Scientist: The target is the BAG domain of human BAG family molecular chaperone regulator 3: GVLKVEAILEKVQGLEQAVDNFEGKKTDKKYLMIEEYLTKELLALDSVDPEGRADVRQARRDGVRKVQTILEKLEQKA

The starting nanobody, numbered sequentially like the target, is: QVQLQESGGGLVQPGSSLRLSCAASGFDLSSYHMHWVRQAPGKGPEWVSIIMALDGETNYATSVKGRFSISRDNPSKTLYLQMNSLRPEDSAVYYCAREAFYRLLRELGRGLFYRGQGTQVTVSS

Co-folded model of the target and the binder:
């Protein structure tokens, strides 16, 4: 539930730091690697079962929004 | 030029299998996430599946998980969708697409994504 979302977001924290430090182009392998890792976490968040719990659904939604914002930041820096 | 050409659709009965193909040209499949998207008449486009550029990991919409399988052959620049246990609700035009997942989801809501002509799959008794 919520703990599953939190575990995913801990991984995202490290990826956000990589995005913040990124310098380069969209054609760089490093760009594709960071984008791919973030995409995997986005898909992992989407697969979290809310089990009818509003708190889990909200945490999942907030996590998805956060990862999307990080991906947008990466795209703008490239 | 980037081009995508879907094929392999047809009229089949429920429970049948089909394999769709997508011939890609103008780019290296291993450099881009690739997707299948479908659109039924009178409905918006629906994301179906992704295969990741680098490691080839796959993921699926809940409605098709366990029945559909995405794969690719990078040397021949061909993407595939194996569709098993087809249902009437799978009837749609199927498209392959090249895009980042988060952008694809955003663009599907607007009908703005790069795709081929599509291939029609019709499942009816």
């Amino acid at each position: 539930g919520v703990l599953k979302v939190e575990a995913i977001l801990e991984k995202v924290q490290g990826l956000e730091q990589a995005v913040d430090n990124f310098e380069g182009k969209k054609t760089d392998k490093k760009y594709l690697m960071i984008e791919e890792y973030l995409t995997k976490e986005l898909l992992a968040l989407d697969s979290v079962d809310p089990e009818g719990r509003a708190d889990v659904r909200q945490a999942r939604r907030d996590g998805v929004r956060k990862v999307q914002t990080i991906l947008e930041k990466l795209e703008q820096k490239a | 030029q980037v081009q995508l050409q879907e094929s392999g659709g047809g009229l089949v009965q429920p429970g049948s299998s089909l394999r769709l193909s997508c011939a890609a040209s103008g780019f290296d499949l291993s450099s881009y996430h690739m997707h299948w998207v479908r659109q039924a008449p009178g409905k918006g486009p629906e994301w179906v599946s992704i295969i990741m550029a680098l490691d080839g990991e796959t993921n699926y919409a809940t409605s098709v998980k366990g029945r559909f399988s995405i794969s690719r052959d990078n040397p021949s620049k061909t993407l595939y969708l194996q569709m098993n246990s087809l249902r009437p609700e799978d009837s749609a035009v199927y498209y392959c697409a090249r895009e980042a997942f988060y952008r694809l989801l955003r663009e599907l809501g607007r009908g703005l994504f790069y795709r081929g002509q599509g291939t029609q799959v019709t499942v009816s008794s």

Colleague: All structures and binding effects here are computed predictions, not measurements.

Scientist: In the first trial, the binder's CDR2 residue Met52, which rests against the target's Glu36, Thr39 and Lys40, becomes phenylalanine. Does the nanobody bind better with M52F?

Colleague: No, predicted binding is about the same. The ring also reaches target Leu43, but neighboring binder residues lose contacts, perhaps canceling the gain. Met52 stays.

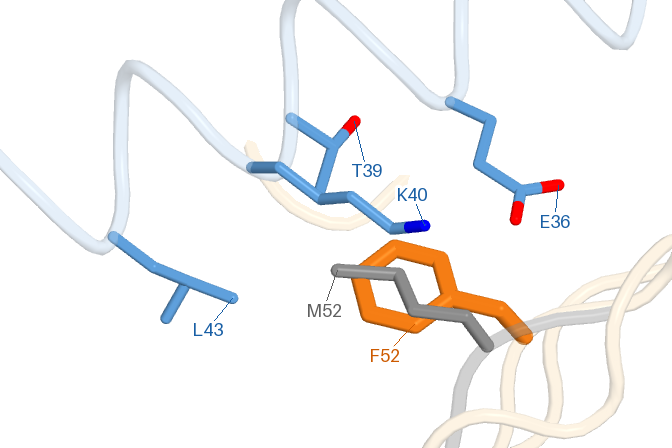
M52F, with the old side chain gray, the new one orange, and target Glu36, Thr39, Lys40 and Leu43 blue. Throughout, dashed lines are the polar contacts of just the one model drawn; the discussion ignores those that don't recur across predictions.

Scientist: His33 in CDR1 hydrogen-bonds to target Glu35 and touches Glu36. Would H33Y hurt the binder's grip?

Colleague: No, it is predicted to improve it, and is carried forward. Tyrosine keeps the hydrogen bond, adds one to Glu36's backbone, and lies against Leu32, Glu35 and Glu36. Its larger ring probably covers this helix better.

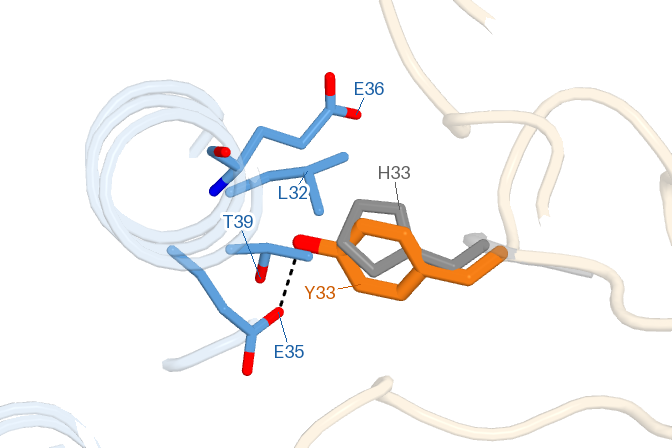
H33Y beside target Leu32, Glu35, Glu36 and Thr39.

Scientist: With Tyr33 in place, Met52 has the same target neighbors. Is binding with M52F now stronger or weaker?

Colleague: Neither; it is computed to be about equal. Phenylalanine again reaches Leu43, while Tyr33 loses its bond to the target backbone. The mutation is left out.

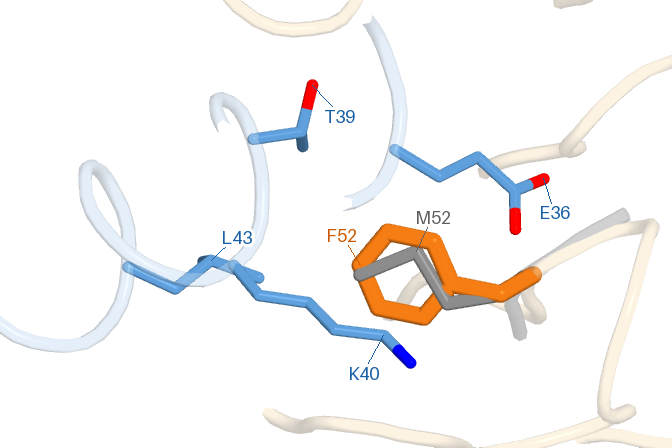
M52F beside target Glu36, Thr39, Lys40 and Leu43.

Scientist: Next is M52F/A53R/D55S, all in CDR2. Besides Met52's contacts, Ala53 touches target Leu32 and bonds to Glu36 through its backbone, while Asp55 pairs with target Lys40 but sits near the like-charged Glu36. Does this variant hold on more tightly?

Colleague: Seemingly yes, by prediction, making it the best design so far. Phe52 adds Leu43, Arg53 forms a salt bridge with Glu35, and Ser55 hydrogen-bonds to Glu36. Since M52F alone changes little, a better charge match to this acidic patch is a plausible reason, though no single mutation can take the credit.

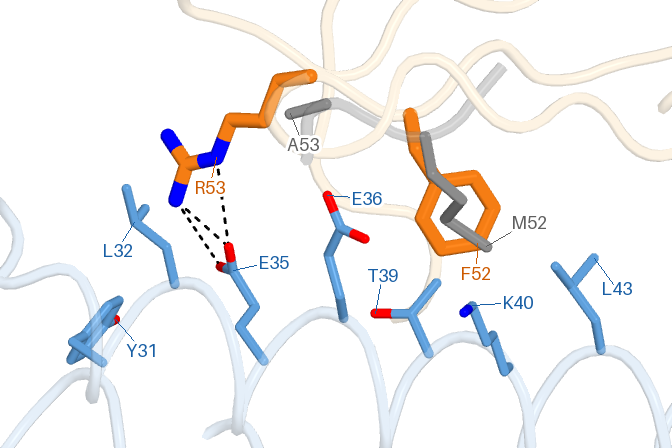
M52F and A53R, with target residues including Leu32, Glu35, Glu36 and Leu43.

Scientist: Phe101 in CDR3 sits against target Thr39, Leu42 and Leu43. Does F101N bind more tightly or more loosely than the best design so far?

Colleague: Far more loosely, the prediction says. Asparagine finds no lasting contact, and the binder shifts on the target. A small polar group probably cannot replace a ring covering hydrophobic leucines.

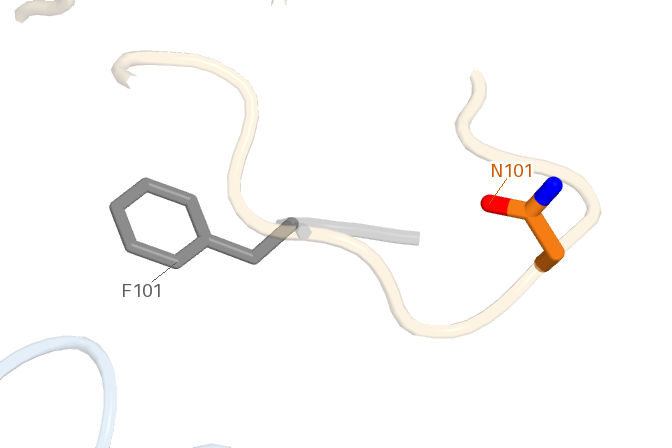
F101N, with the old binder laid onto the new pose.

Scientist: Our Tyr33 hydrogen-bonds to Glu35 and leans on both it and Glu36. Suppose someone swaps in Y33R. Is that an upgrade?

Colleague: No, a large predicted downgrade. The binder can no longer be placed reliably, so its contacts are unknown. Arginine might seem suited to two glutamates, but the ring's shape may matter more than charge here.

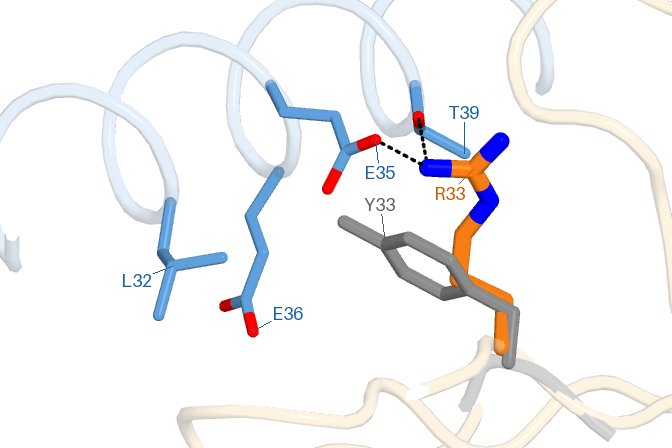
Y33R beside target Leu32, Glu35, Glu36 and Thr39.

Scientist: Back to Phe101, on the target's Thr39, Leu42 and Leu43. Is binding better with F101T?

Colleague: No, it is predicted to be far worse. Threonine only grazes Glu35, the binder shifts, and its framework Trp47 leaves Leu43. Both small polar replacements suggest a need for hydrophobic bulk, and Phe101 remains.

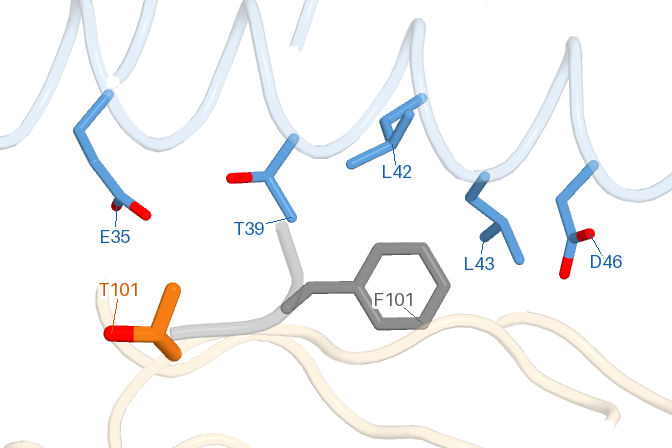
F101T with target Glu35, Thr39, Leu42, Leu43 and Asp46.

Scientist: Leu54 in CDR2 nestles against target Leu32, Met33 and Glu36, with a backbone hydrogen bond to Glu36. Would L54H hurt the grip?

Colleague: Yes, it is expected to weaken binding. Histidine keeps the backbone bond but rests only on Leu32. Salt bridges appear elsewhere, yet leucine seems the better fit for this partly greasy surface, and it stays.

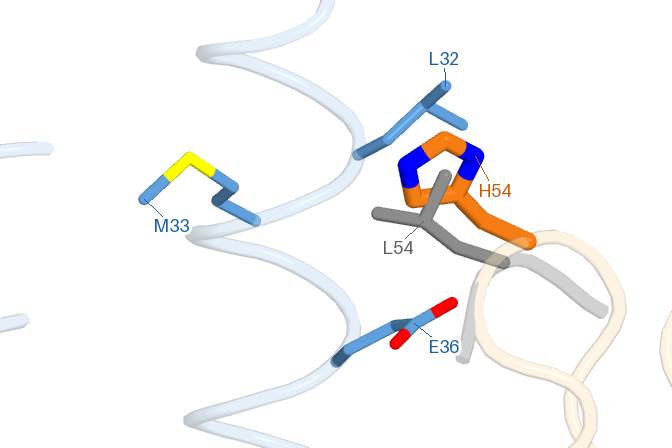
L54H beside target Leu32, Met33 and Glu36.

Scientist: Arg103 in CDR3 forms a salt bridge with target Glu75. Pick the word for binding with R103K: stronger or weaker?

Colleague: Stronger, as modelled, so it is kept. Lysine makes the same salt bridge, and the contacts don't explain the gain.

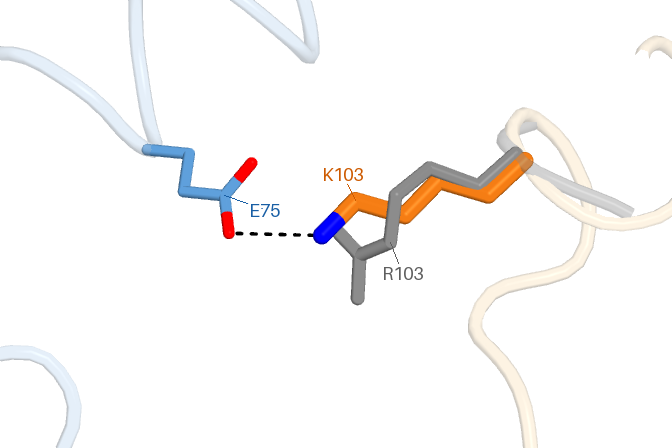
R103K beside target Glu75.

Scientist: Glu99, also in CDR3, has no stable contact with the target. Does E99G hold on more tightly?

Colleague: Seemingly yes; predicted binding improves, and this becomes the best design so far. Glycine makes no lasting contact either, though binder Ile50 now meets target Leu43. Shedding a negative charge may help against a largely acidic site, or the loop may settle differently.

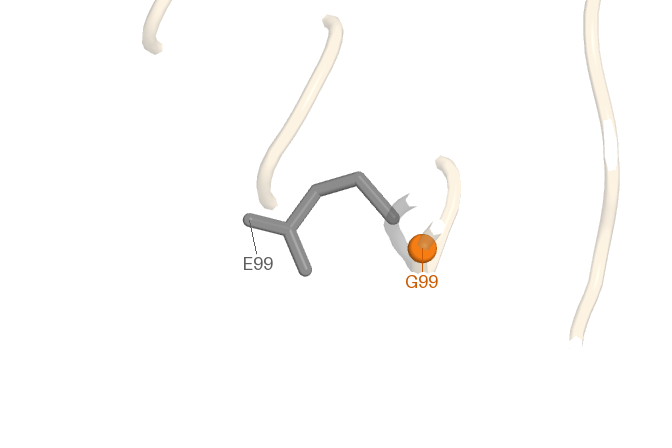
E99G, with no target residue near enough to draw.

Scientist: Binder Arg106 pairs with target Glu72. Tell me whether R106L binds more tightly or more loosely.

Colleague: Neither; it is predicted to bind about as well. Leucine trades the salt bridge for contact with Gln68, and binder Phe101 gains contact with Thr39 and Asp46, which may compensate. Arg106 stays.

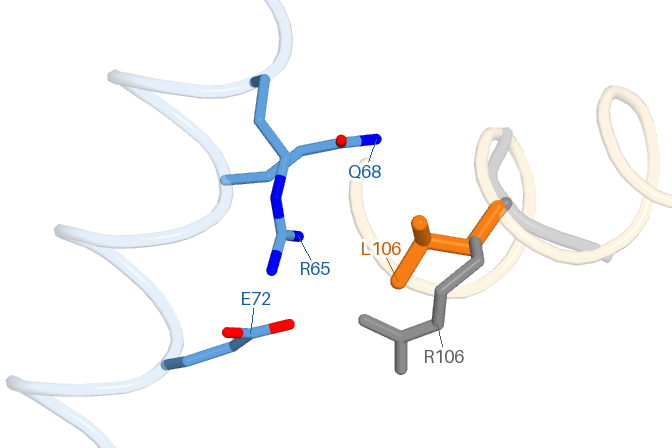
R106L beside target Arg65, Gln68 and Glu72.

Scientist: Ala100 in CDR3 just brushes target Glu35. Would swapping in A100S be an upgrade?

Colleague: No, the prediction is more of a wash. Serine's hydroxyl finds no regular partner on the target, so there is probably little to gain or lose. Alanine is retained.

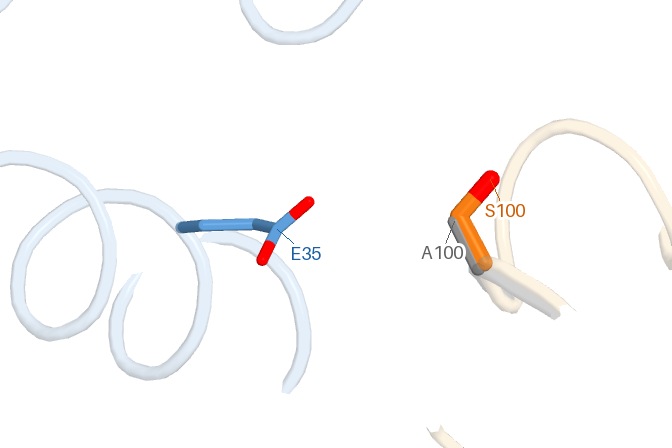
A100S with target Glu35.

Scientist: Binder Ile50 touches Leu43, and Leu105 touches Leu42 and Asp46. Binder Tyr102 lies along Gln68, Leu71 and Glu72, hydrogen-bonding to Glu75 and, through its backbone, Gln68. Does the nanobody bind better with I50F/Y102L/L105K?

Colleague: No, far worse by prediction, so none is kept. Phe50 still meets Leu43. Leu102 touches Leu42, Gln68 and Leu71 but makes neither hydrogen bond, Lys105 loses hold of the target, and binder Tyr33 loses its bond to Glu35. The CDR3 losses are plausible causes, but the mutations' effects can't be separated.

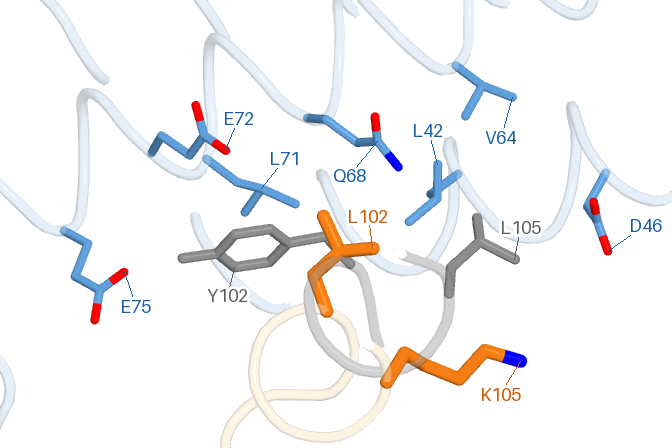
Y102L and L105K, with target residues including Leu42, Asp46, Gln68, Leu71 and Glu75.

Scientist: Gly109 in CDR3 makes no consistent target contact. Would G109E hurt the grip?

Colleague: No, it is predicted to improve it slightly, and is carried forward. Glutamate only skims target Val64 and Gln68, too little to give a clear reason.

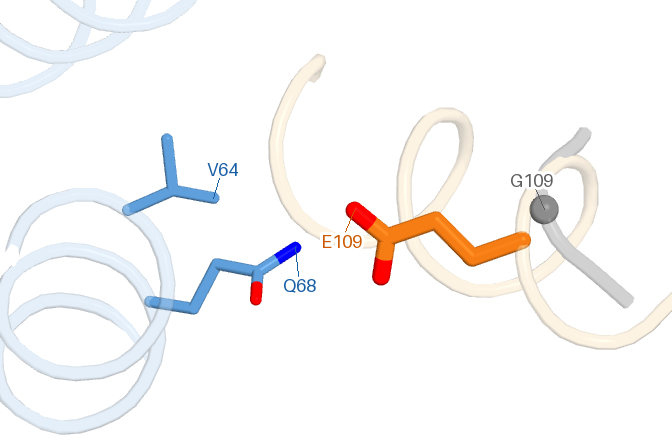
G109E beside target Val64 and Gln68.

Scientist: In this design, CDR2's Ile50 lightly touches target Thr39 and Leu43. Is binding with I50L stronger or weaker?

Colleague: Slightly weaker, as computed, so Ile50 stays. Leucine sits more fully on Leu43, but binder Tyr33 and Leu54 lose their hydrogen bonds to Glu35 and Glu36. That may outweigh the gains, which include a salt bridge from Glu109 to target Arg65.

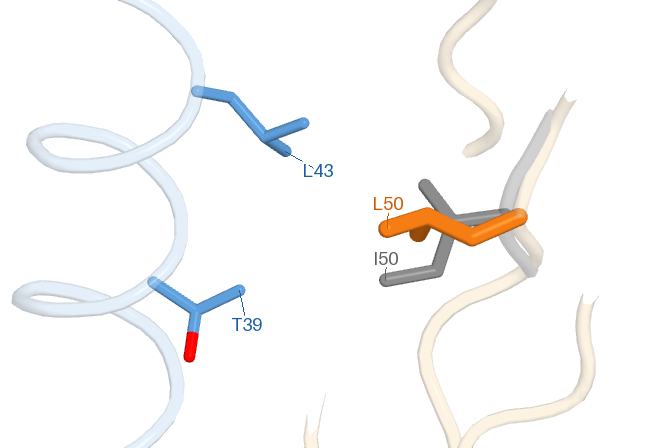
I50L beside target Thr39 and Leu43.

Scientist: Binder Asp28 in CDR1 and Leu112 in CDR3 have no lasting target contacts, while Arg106 pairs with Glu72. Does D28T/R106L/L112K hold on more tightly?

Colleague: Seemingly not; its predicted grip stays similar, and the set is left out. Leu106 again rests on Gln68, while Thr28 and Lys112 don't engage the target, which may be why little changes.

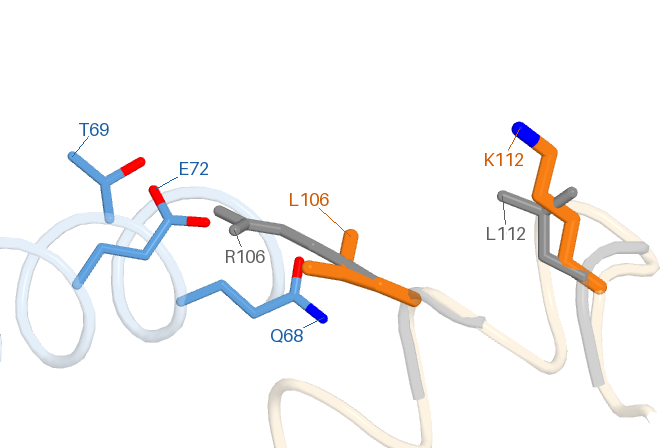
R106L and L112K with target Gln68, Thr69 and Glu72.

Scientist: Which design is best overall?

Colleague: The one carrying H33Y/M52F/A53R/D55S/E99G/R103K/G109E. It is predicted to bind far better than the start, with a confidently modelled interface: QVQLQESGGGLVQPGSSLRLSCAASGFDLSSYYMHWVRQAPGKGPEWVSIIFRLSGETNYATSVKGRFSISRDNPSKTLYLQMNSLRPEDSAVYYCARGAFYKLLRELERGLFYRGQGTQVTVSS

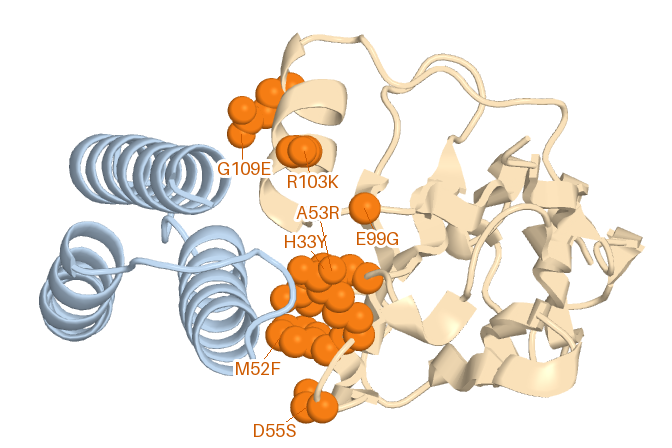
The final complex, with the target pale blue, the binder pale orange, and side chains that differ from the start as orange spheres.

Scientist: What does this target want from a binder?

Colleague: The predictions favor hydrophobic cover for the helical surface around target Leu42 and Leu43, supplied by the binder's Phe101 along with Trp47, Phe52 and Leu105. Methionine serves about as well at 52 when compared alone. Around target Leu32, Glu35 and Glu36, they favor a hydrogen-bonding tyrosine at 33, leucine at 54, and a CDR2 combining positive Arg53 with neutral Ser55.

Along target Gln68 to Glu75, the favored design uses Tyr102 for packing and hydrogen bonds, and lysine over arginine at 103, while the salt bridge from 106 appears replaceable. Glycine is preferred to glutamate at 99, and the reverse, slightly, at 109.

The predictions argue against small polar residues at 101, arginine at 33, histidine at 54, the I50F/Y102L/L105K combination and, mildly, leucine at 50. Matching the target's charge seems useful, but not at the cost of a well-fitted aromatic ring.